The target is a lysozyme from Parcubacteria group bacterium ADurb.Bin216, possibly just one domain of it. The site is a mostly helical surface with neighboring loops and strands, faced by a 65-residue minibinder with two helices. All structures and outcomes here are computed predictions, untested by experiment.

Target sequence: MSFREINKEGLGIIKTYEGLELERYKCPGGVWTIGYGNTSNAMKFRKITKEQAEDFLQEDLHEVYRYLSLITRNIPLNGNQWSALVSFVFNIGIGAFINSTMLRKLKALDYEGASREFGKWVYSKGKKLDGLIKRREAERSLFLKEEVTDGKE

Starting binder: MARYRRYSPRLQRLHDQFARAYDRMEARSEDGDFSEEEADELESLLKRIAKLYRDEESDEEEPQQ

Structure prediction before any mutation:
Amino acid sequence: MSFREINKEGLGIIKTYEGLELERYKCPGGVWTIGYGNTSNAMKFRKITKEQAEDFLQEDLHEVYRYLSLITRNIPLNGNQWSALVSFVFNIGIGAFINSTMLRKLKALDYEGASREFGKWVYSKGKKLDGLIKRREAERSLFLKEEVTDGKE
Amino acid sequence: MARYRRYSPRLQRLHDQFARAYDRMEARSEDGDFSEEEADELESLLKRIAKLYRDEESDEEEPQQ
């Protein structure tokens, strides 16, 4: 199976803002969570190893890769834009993303307009969360970051 | 952080169906492109996922945008 993978900066955003917890906990959004923001295994395992957390993260990423690959198949995205969207969808879920203004703007190739949509996604249960604000700023910054494409890194 | 999505059994079955279909179709693809019929099938599954997701969110609380 061949997927376009999230780059190091995007993965860093996920790991920074999801954090790593080897025992299940209730996230600020009220959902049982384990590892790097994993919800599908939080009710199956009370405690996991670091290696399991990495495996669960890769499983969650692969789910996002499938959805985004299909949804954006006709939308040119550079590696930074792709990675920002993977981090974003990883966090908000594919259901919310499918119906978002951001996706409509991406389909119209309005990248600047799409970039402004990140900052709207800062609420959980009616409360604006500082952690979400910071995460959306990091994701937008990555989305707007110029790709280094000619070997001058 | 952000709201996490724990899948209901119905929603989980649709996600599994999507993943299996996607992986089967990609494995047969020579250039990584889906045929029009394959893309339509995946889009149909995705629309069903989106609808069920919205329906289940409505049953608890109205989402914020």
């Amino acid at each position: 199976m061949s997927f376009r993978e999230i780059n190091k900066e995007g993965l860093g955003i996920i790991k920074t803002y999801e954090g790593l917890e080897l025992e299940r906990y209730k996230c600020p959004g009220g959902v049982w969570t384990i590892g790097y923001g994993n919800t599908s295994n939080a009710m199956k395992f009370r405690k996991i190893t670091k290696e399991q957390a990495e495996d669960f993260l890769q499983e969650d990423l692969h789910e996002v890769y499938r959805y985004l690959s299909l949804i954006t198949r006709n939308i040119p995205l550079n590696g930074n834009q792709w990675s920002a969207l993977v981090s974003f969808v990883f966090n908000i879920g594919i259901g919310a993303f499918i119906n978002s203004t951001m996706l409509r703007k991406l389909k119209a190739l309005d990248y600047e307009g799409a970039s402004r949509e990140f900052g709207k996604w800062v609420y959980s249960k009616g409360k604006k969360l500082d952690g979400l604000i910071k995460r959306r700023e990091a994701e937008r910054s990555l989305f707007l970051k110029e790709e280094v494409t000619d070997g001058k890194e | 952080m952000a709201r996490y999505r724990r899948y209901s059994p119905r929603l989980q079955r649709l996600h599994d169906q999507f993943a299996r279909a996607y992986d089967r179709m990609e494995a047969r693809s020579e250039d990584g492109d889906f045929s029009e019929e394959e893309a339509d099938e995946l889009e149909s599954l995705l629309k069903r996922i989106a609808k069920l997701y919205r329906d289940e969110e409505s049953d608890e609380e109205e989402p914020q945008q």

Initially, the binder's first helix lies against target R66, Y67 and L70, while its second extends to target R73, I98 and N99. Each variant is built from and compared with the reference, the best design so far.

Problem. What does Q65Y, at the binder's C-terminus, do?

Solution. Predicted binding is essentially unchanged. Tyrosine rests against target W121 as glutamine did, and the ring seems to add little. The reference stands.

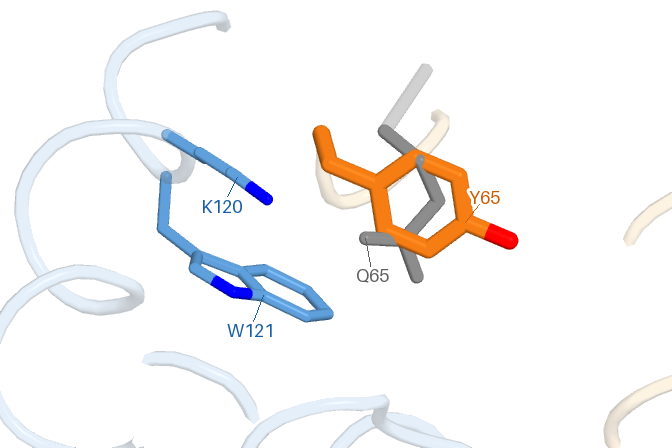
Q65Y near target K120 and W121, with old side chains gray, new ones orange and target residues blue. These views use one predicted model apiece and draw its polar contacts as dashes; a bond that most other predictions lack is treated as absent in the text.

Problem. How does Y22I/F34A/E61D, spanning the first helix and two loop positions, fare?

Solution. It gives a large predicted loss and is discarded. No reliable placement emerges. Binder Y22 lay against target F3 and R66, whereas F34 and E61 only grazed target L70 and K125. That makes Y22I a suspect, though it is not isolated.

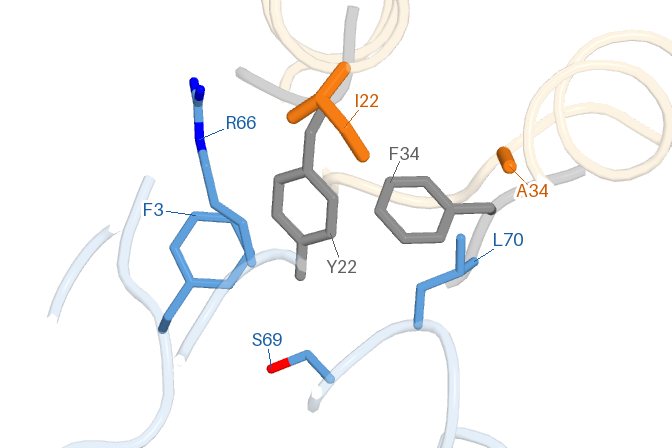
Y22I and F34A with target F3, R66, S69 and L70.

Problem. What follows from R3F/Y4D/R6K in the N-terminal loop?

Solution. Predicted binding holds level, so the reference stays. Binder position 3 remains marginal near target N91, position 4 gives up target C27 to brush V31, and lysine keeps arginine's contact with target V31.

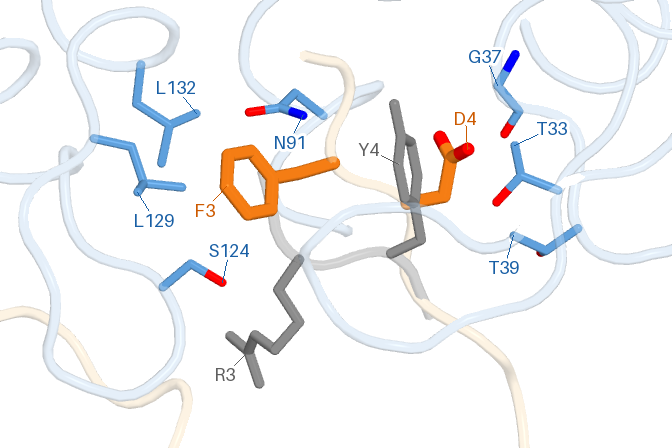
Y4D and R3F near target G37, N91 and S124.

Problem. What about R3K/E26D, in that loop and the first helix?

Solution. The pair is predicted to boost binding and becomes the reference. Binder K3 settles against target G37, where arginine had only skimmed N91. Position 26 stays peripheral near target M1. The contacts point toward the lysine, without separating the two substitutions.

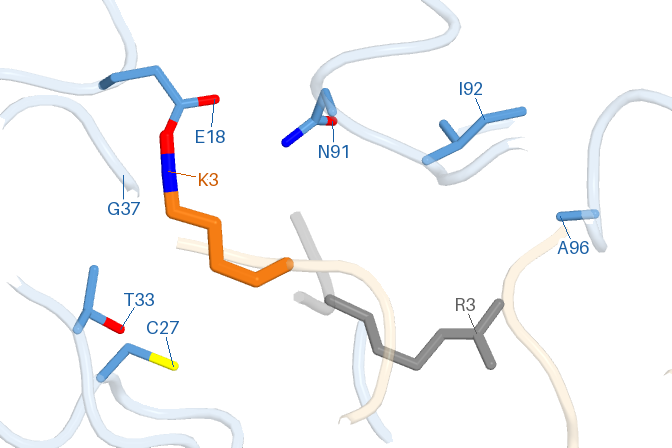
R3K with target E18, G37 and N91.

Problem. How does A39E in the second helix compare?

Solution. This is a predicted gain, and it is kept. Alanine scarcely reached target L70 and R73; glutamate lies along R73 and forms a salt bridge. Its length and negative charge plausibly suit that arginine. Binder K3 also gains contact with target N91.

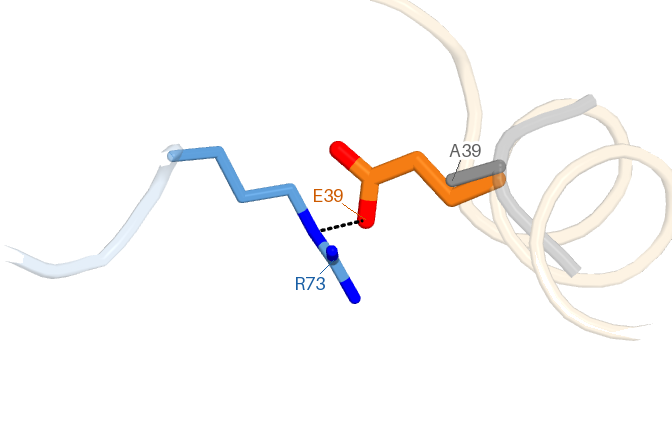
A39E beside target R73.

Problem. What does Y7M/D26L, in the N-terminal loop and first helix, do?

Solution. A predicted gain makes this the new reference. Binder L26 nestles against target M1 and F3, greasy side chains that should suit leucine better than aspartate. Position 7 goes from grazing target I94 to no stable contact, while binder F34 gains target L70. Leucine is the likelier contributor, though both changed together.

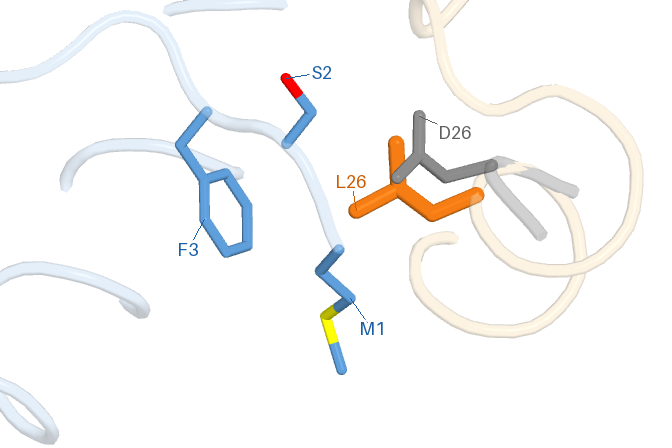
D26L with target M1, S2 and F3.

Problem. How does the second helix respond to L46I/Y53T?

Solution. There is no appreciable predicted change, and neither is adopted. Isoleucine retains leucine's contacts with target Y67, I71 and I98, and threonine still meets target G95. Binder E43 loses some packing against target R73. Either aliphatic shape apparently fits position 46.

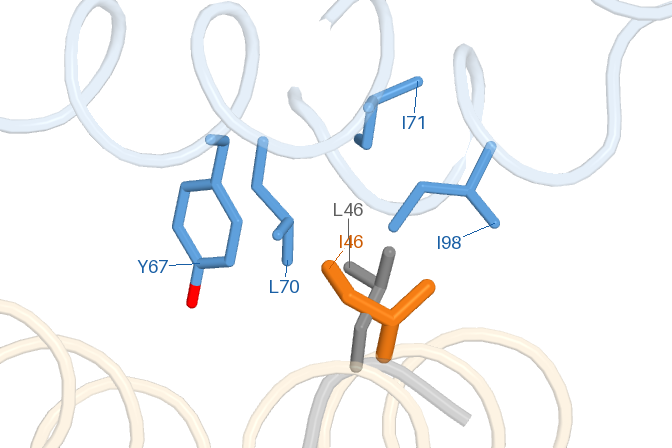
L46I among target Y67, L70, I71 and I98.

Problem. What comes of Y22F/D31G/K47Y, across both helices and their connecting loop?

Solution. The prediction is a draw, leaving the reference in place. Binder F22 keeps target F3 and R66 and adds M1, suggesting that the hydroxyl is dispensable. Binder G31 and G32 form backbone hydrogen bonds with target M1, but L26 loses that residue and F34 trades target L70 for it. Position 47 stays unengaged.

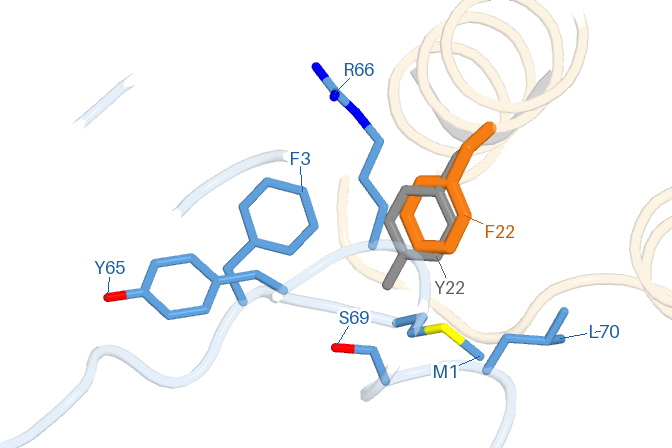
Y22F with target M1, F3 and R66.

Problem. What happens with Y22H/E43A, one substitution in each helix?

Solution. They are predicted to diminish binding sharply and are dropped. The complex cannot be modelled with confidence. Histidine offers target F3 and R66 a smaller, more polar ring, and alanine cannot reproduce binder E43's salt bridge to target R73. Either could matter.

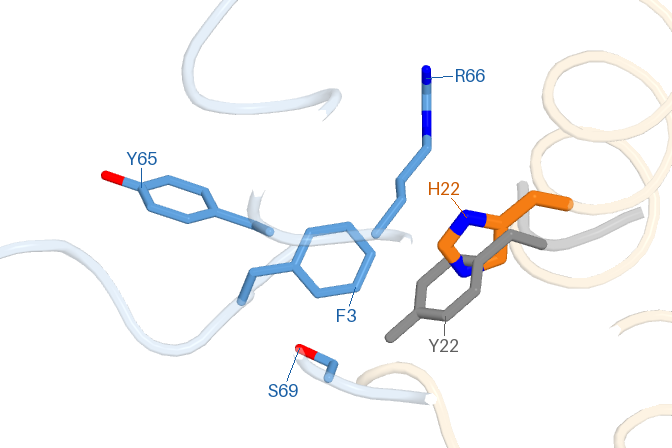
Y22H near target F3 and R66.

Problem. What is the effect of D23A in the first helix?

Solution. This single substitution brings a large predicted loss and is rejected. The salt bridge to target R66 disappears and the binder repositions, with A19, L26 and F34 losing target R66, F3 and L70, respectively. The charge pair probably anchors this helix.

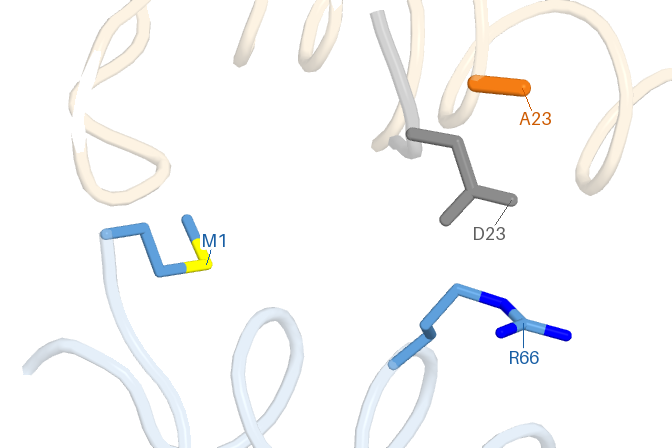
D23A with target M1 and R66.

Problem. How does Y4D/L26E, in the N-terminal loop and first helix, fare?

Solution. It is a predicted loss and goes no further. Binder position 4 swaps a hydrogen bond to target E18 for one to S124 and contact with G29. Glutamate at 26 hardly reaches target M1 and F3, and the binder moves. Y4D was tolerated earlier in another combination, which casts some suspicion on L26E.

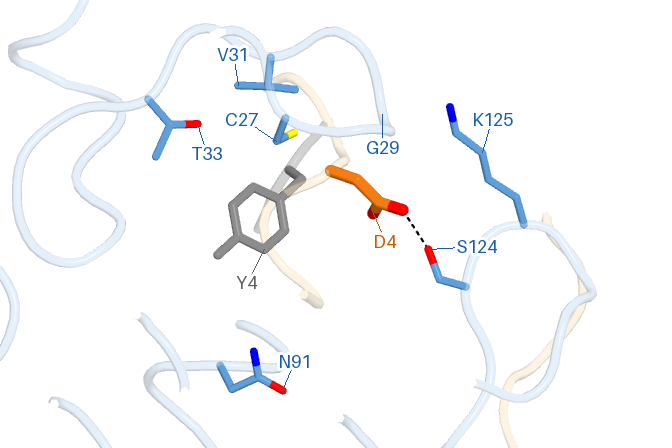
Y4D near target G29 and S124.

Problem. What does Y22L/L46K, involving both helices, do?

Solution. Predicted binding falls steeply, no dependable arrangement is found, and the reference stays. Leucine removes the ring facing target F3 and R66. Lysine puts a charge where binder L46 met target Y67, I71 and I98, probably a poor match for that hydrophobic patch. Their separate costs are unknown.

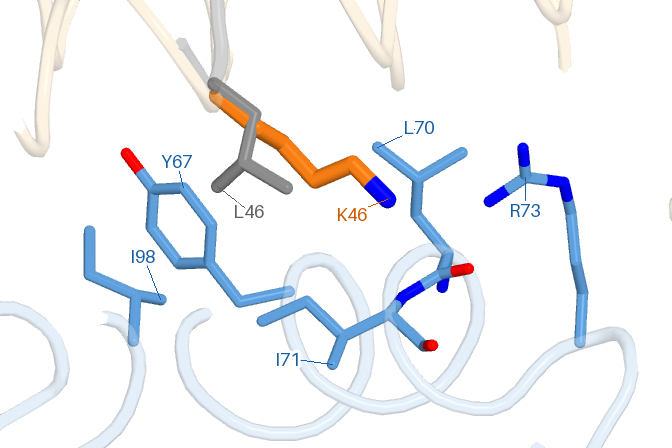
L46K, laid onto the earlier design's pose, with target Y67, I71 and I98.

Problem. What if the helices instead carry Y22L/E43D?

Solution. The predicted loss is large, so both are set aside. Binder L22 keeps target R66 but loses F3, and binder F18 and A19 lose R66. The shorter D43 still forms a salt bridge with target R73 but no longer lies along it. Charge pairing alone seems insufficient.

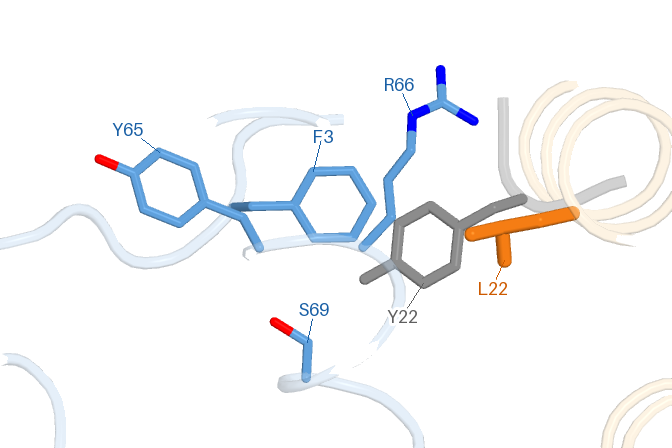
Y22L with target F3, Y65, R66 and S69.

Problem. How does A2L/E39P/E43Q, in the N-terminal loop and second helix, compare?

Solution. It is predicted to diminish binding greatly and is not retained. Binder L2 makes closer contact with target G95 and A96, but both salt bridges to target R73 vanish, and binder L42 loses target L70. Proline may also distort the helix.

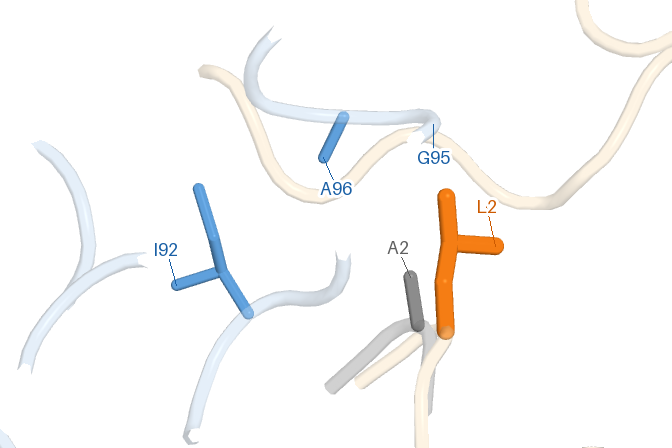
A2L beside target I92, G95 and A96.

Problem. What follows from M1S/F18N, at the N-terminus and in the first helix?

Solution. A large predicted loss rules them out. Serine gives up binder M1's contacts with target N91 and L132. Asparagine only brushes target Y67 and L70, which phenylalanine covered along with R66, and the binder shifts. Small polar groups probably cannot replace this hydrophobic bulk.

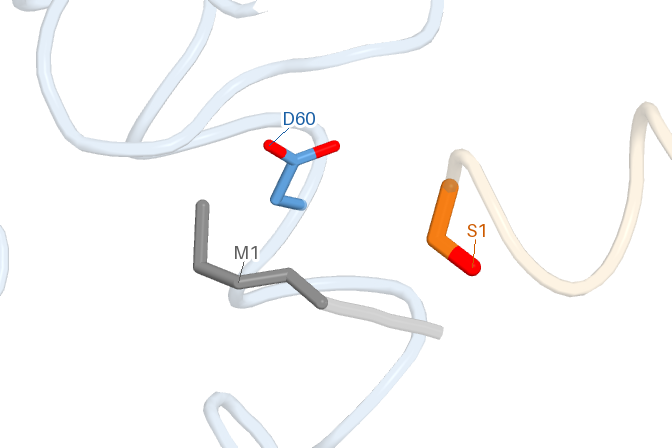
M1S, with the old binder laid onto the new pose, and target D60.

Problem. What does H15M/L26V/Y53I do across the two helices?

Solution. The variant suffers a large predicted loss and is abandoned. Its placement is too uncertain to interpret. Methionine cannot replicate binder H15's hydrogen bond to target Y67, valine offers less reach toward target M1 and F3, and isoleucine replaces the ring against target G95. Blame cannot be apportioned.

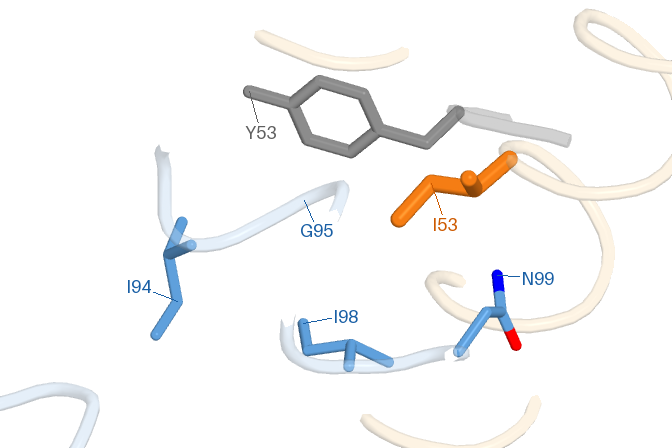
Y53I near target I94, G95, I98 and N99.

Problem. How does K3E/L26Q/E39V, in the N-terminal loop and both helices, fare?

Solution. It is predicted to diminish binding, and the reference holds. Binder K3 had a salt bridge to target E18 and a hydrogen bond to the target G37 backbone; glutamate loses both and may repel E18. Binder Q26 keeps target M1 but loses F3, V39 forfeits the bridge to target R73, and the binder moves.

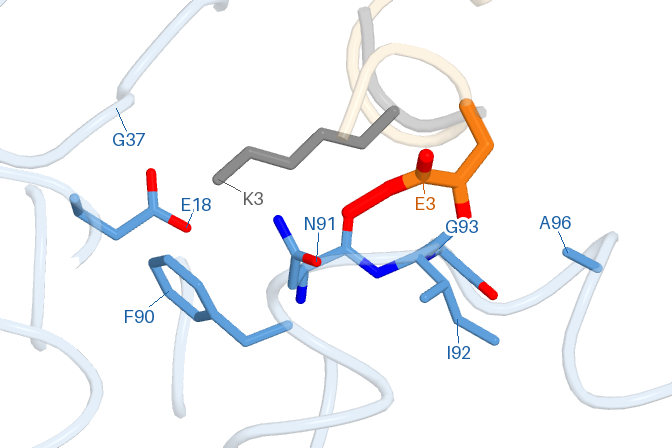
K3E with target E18, G37, F90 and N91.

Problem. What comes of M7R/D33E/R54K, in two loops and the second helix?

Solution. The result is a predicted gain, and all three are kept. Binder R7 forms a salt bridge with target E63, where methionine had no lasting partner. Position 33 remains unengaged, and K54 touches target N99 without arginine's hydrogen bond. Binder P63 gains target W121 while F34 loses target L70. The new charge pair is a plausible but unisolated cause.

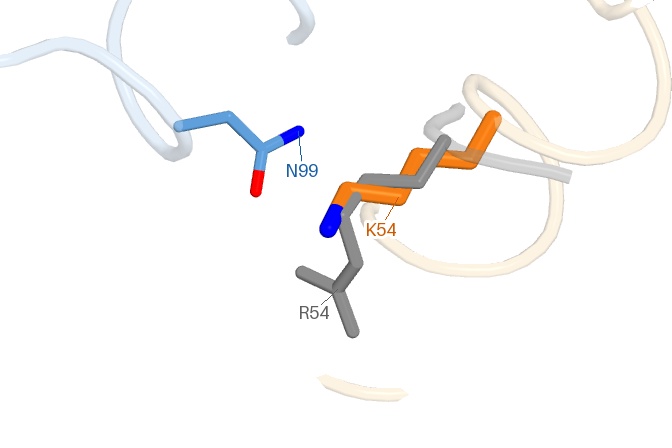
R54K beside target N99.

That variant is the overall best, a large predicted gain over the start with a confidently modelled interface. Its net substitutions are R3K/Y7R/E26L/D33E/A39E/R54K.

Final binder: MAKYRRRSPRLQRLHDQFARAYDRMLARSEDGEFSEEEEDELESLLKRIAKLYKDEESDEEEPQQ

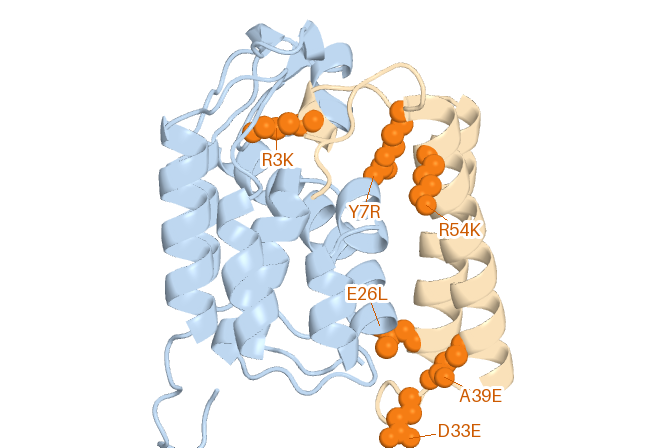
The final complex, with the target pale blue, the binder pale orange and side chains differing from the start as orange spheres.

The predictions favor a hydrophobic center bordered by complementary charges. Binder F18 covers target R66, Y67 and L70, H15 hydrogen-bonds to target Y67, and leucine or isoleucine at 46 meets target Y67, I71 and I98. Tyrosine or phenylalanine at binder 22 and leucine at 26 suit the patch around target F3.

Around that center, the predictions favor binder D23 opposite target R66, glutamates at 39 and 43 opposite target R73, K3 opposite target E18, and R7 opposite target E63. The evidence is cleanest for positions 23 and 39, each changed alone. They argue against removing or reversing those charges, shrinking the ring at 22, or placing polar or charged side chains at 18, 26 and 46, although the ring and polarity warnings rest on combined substitutions.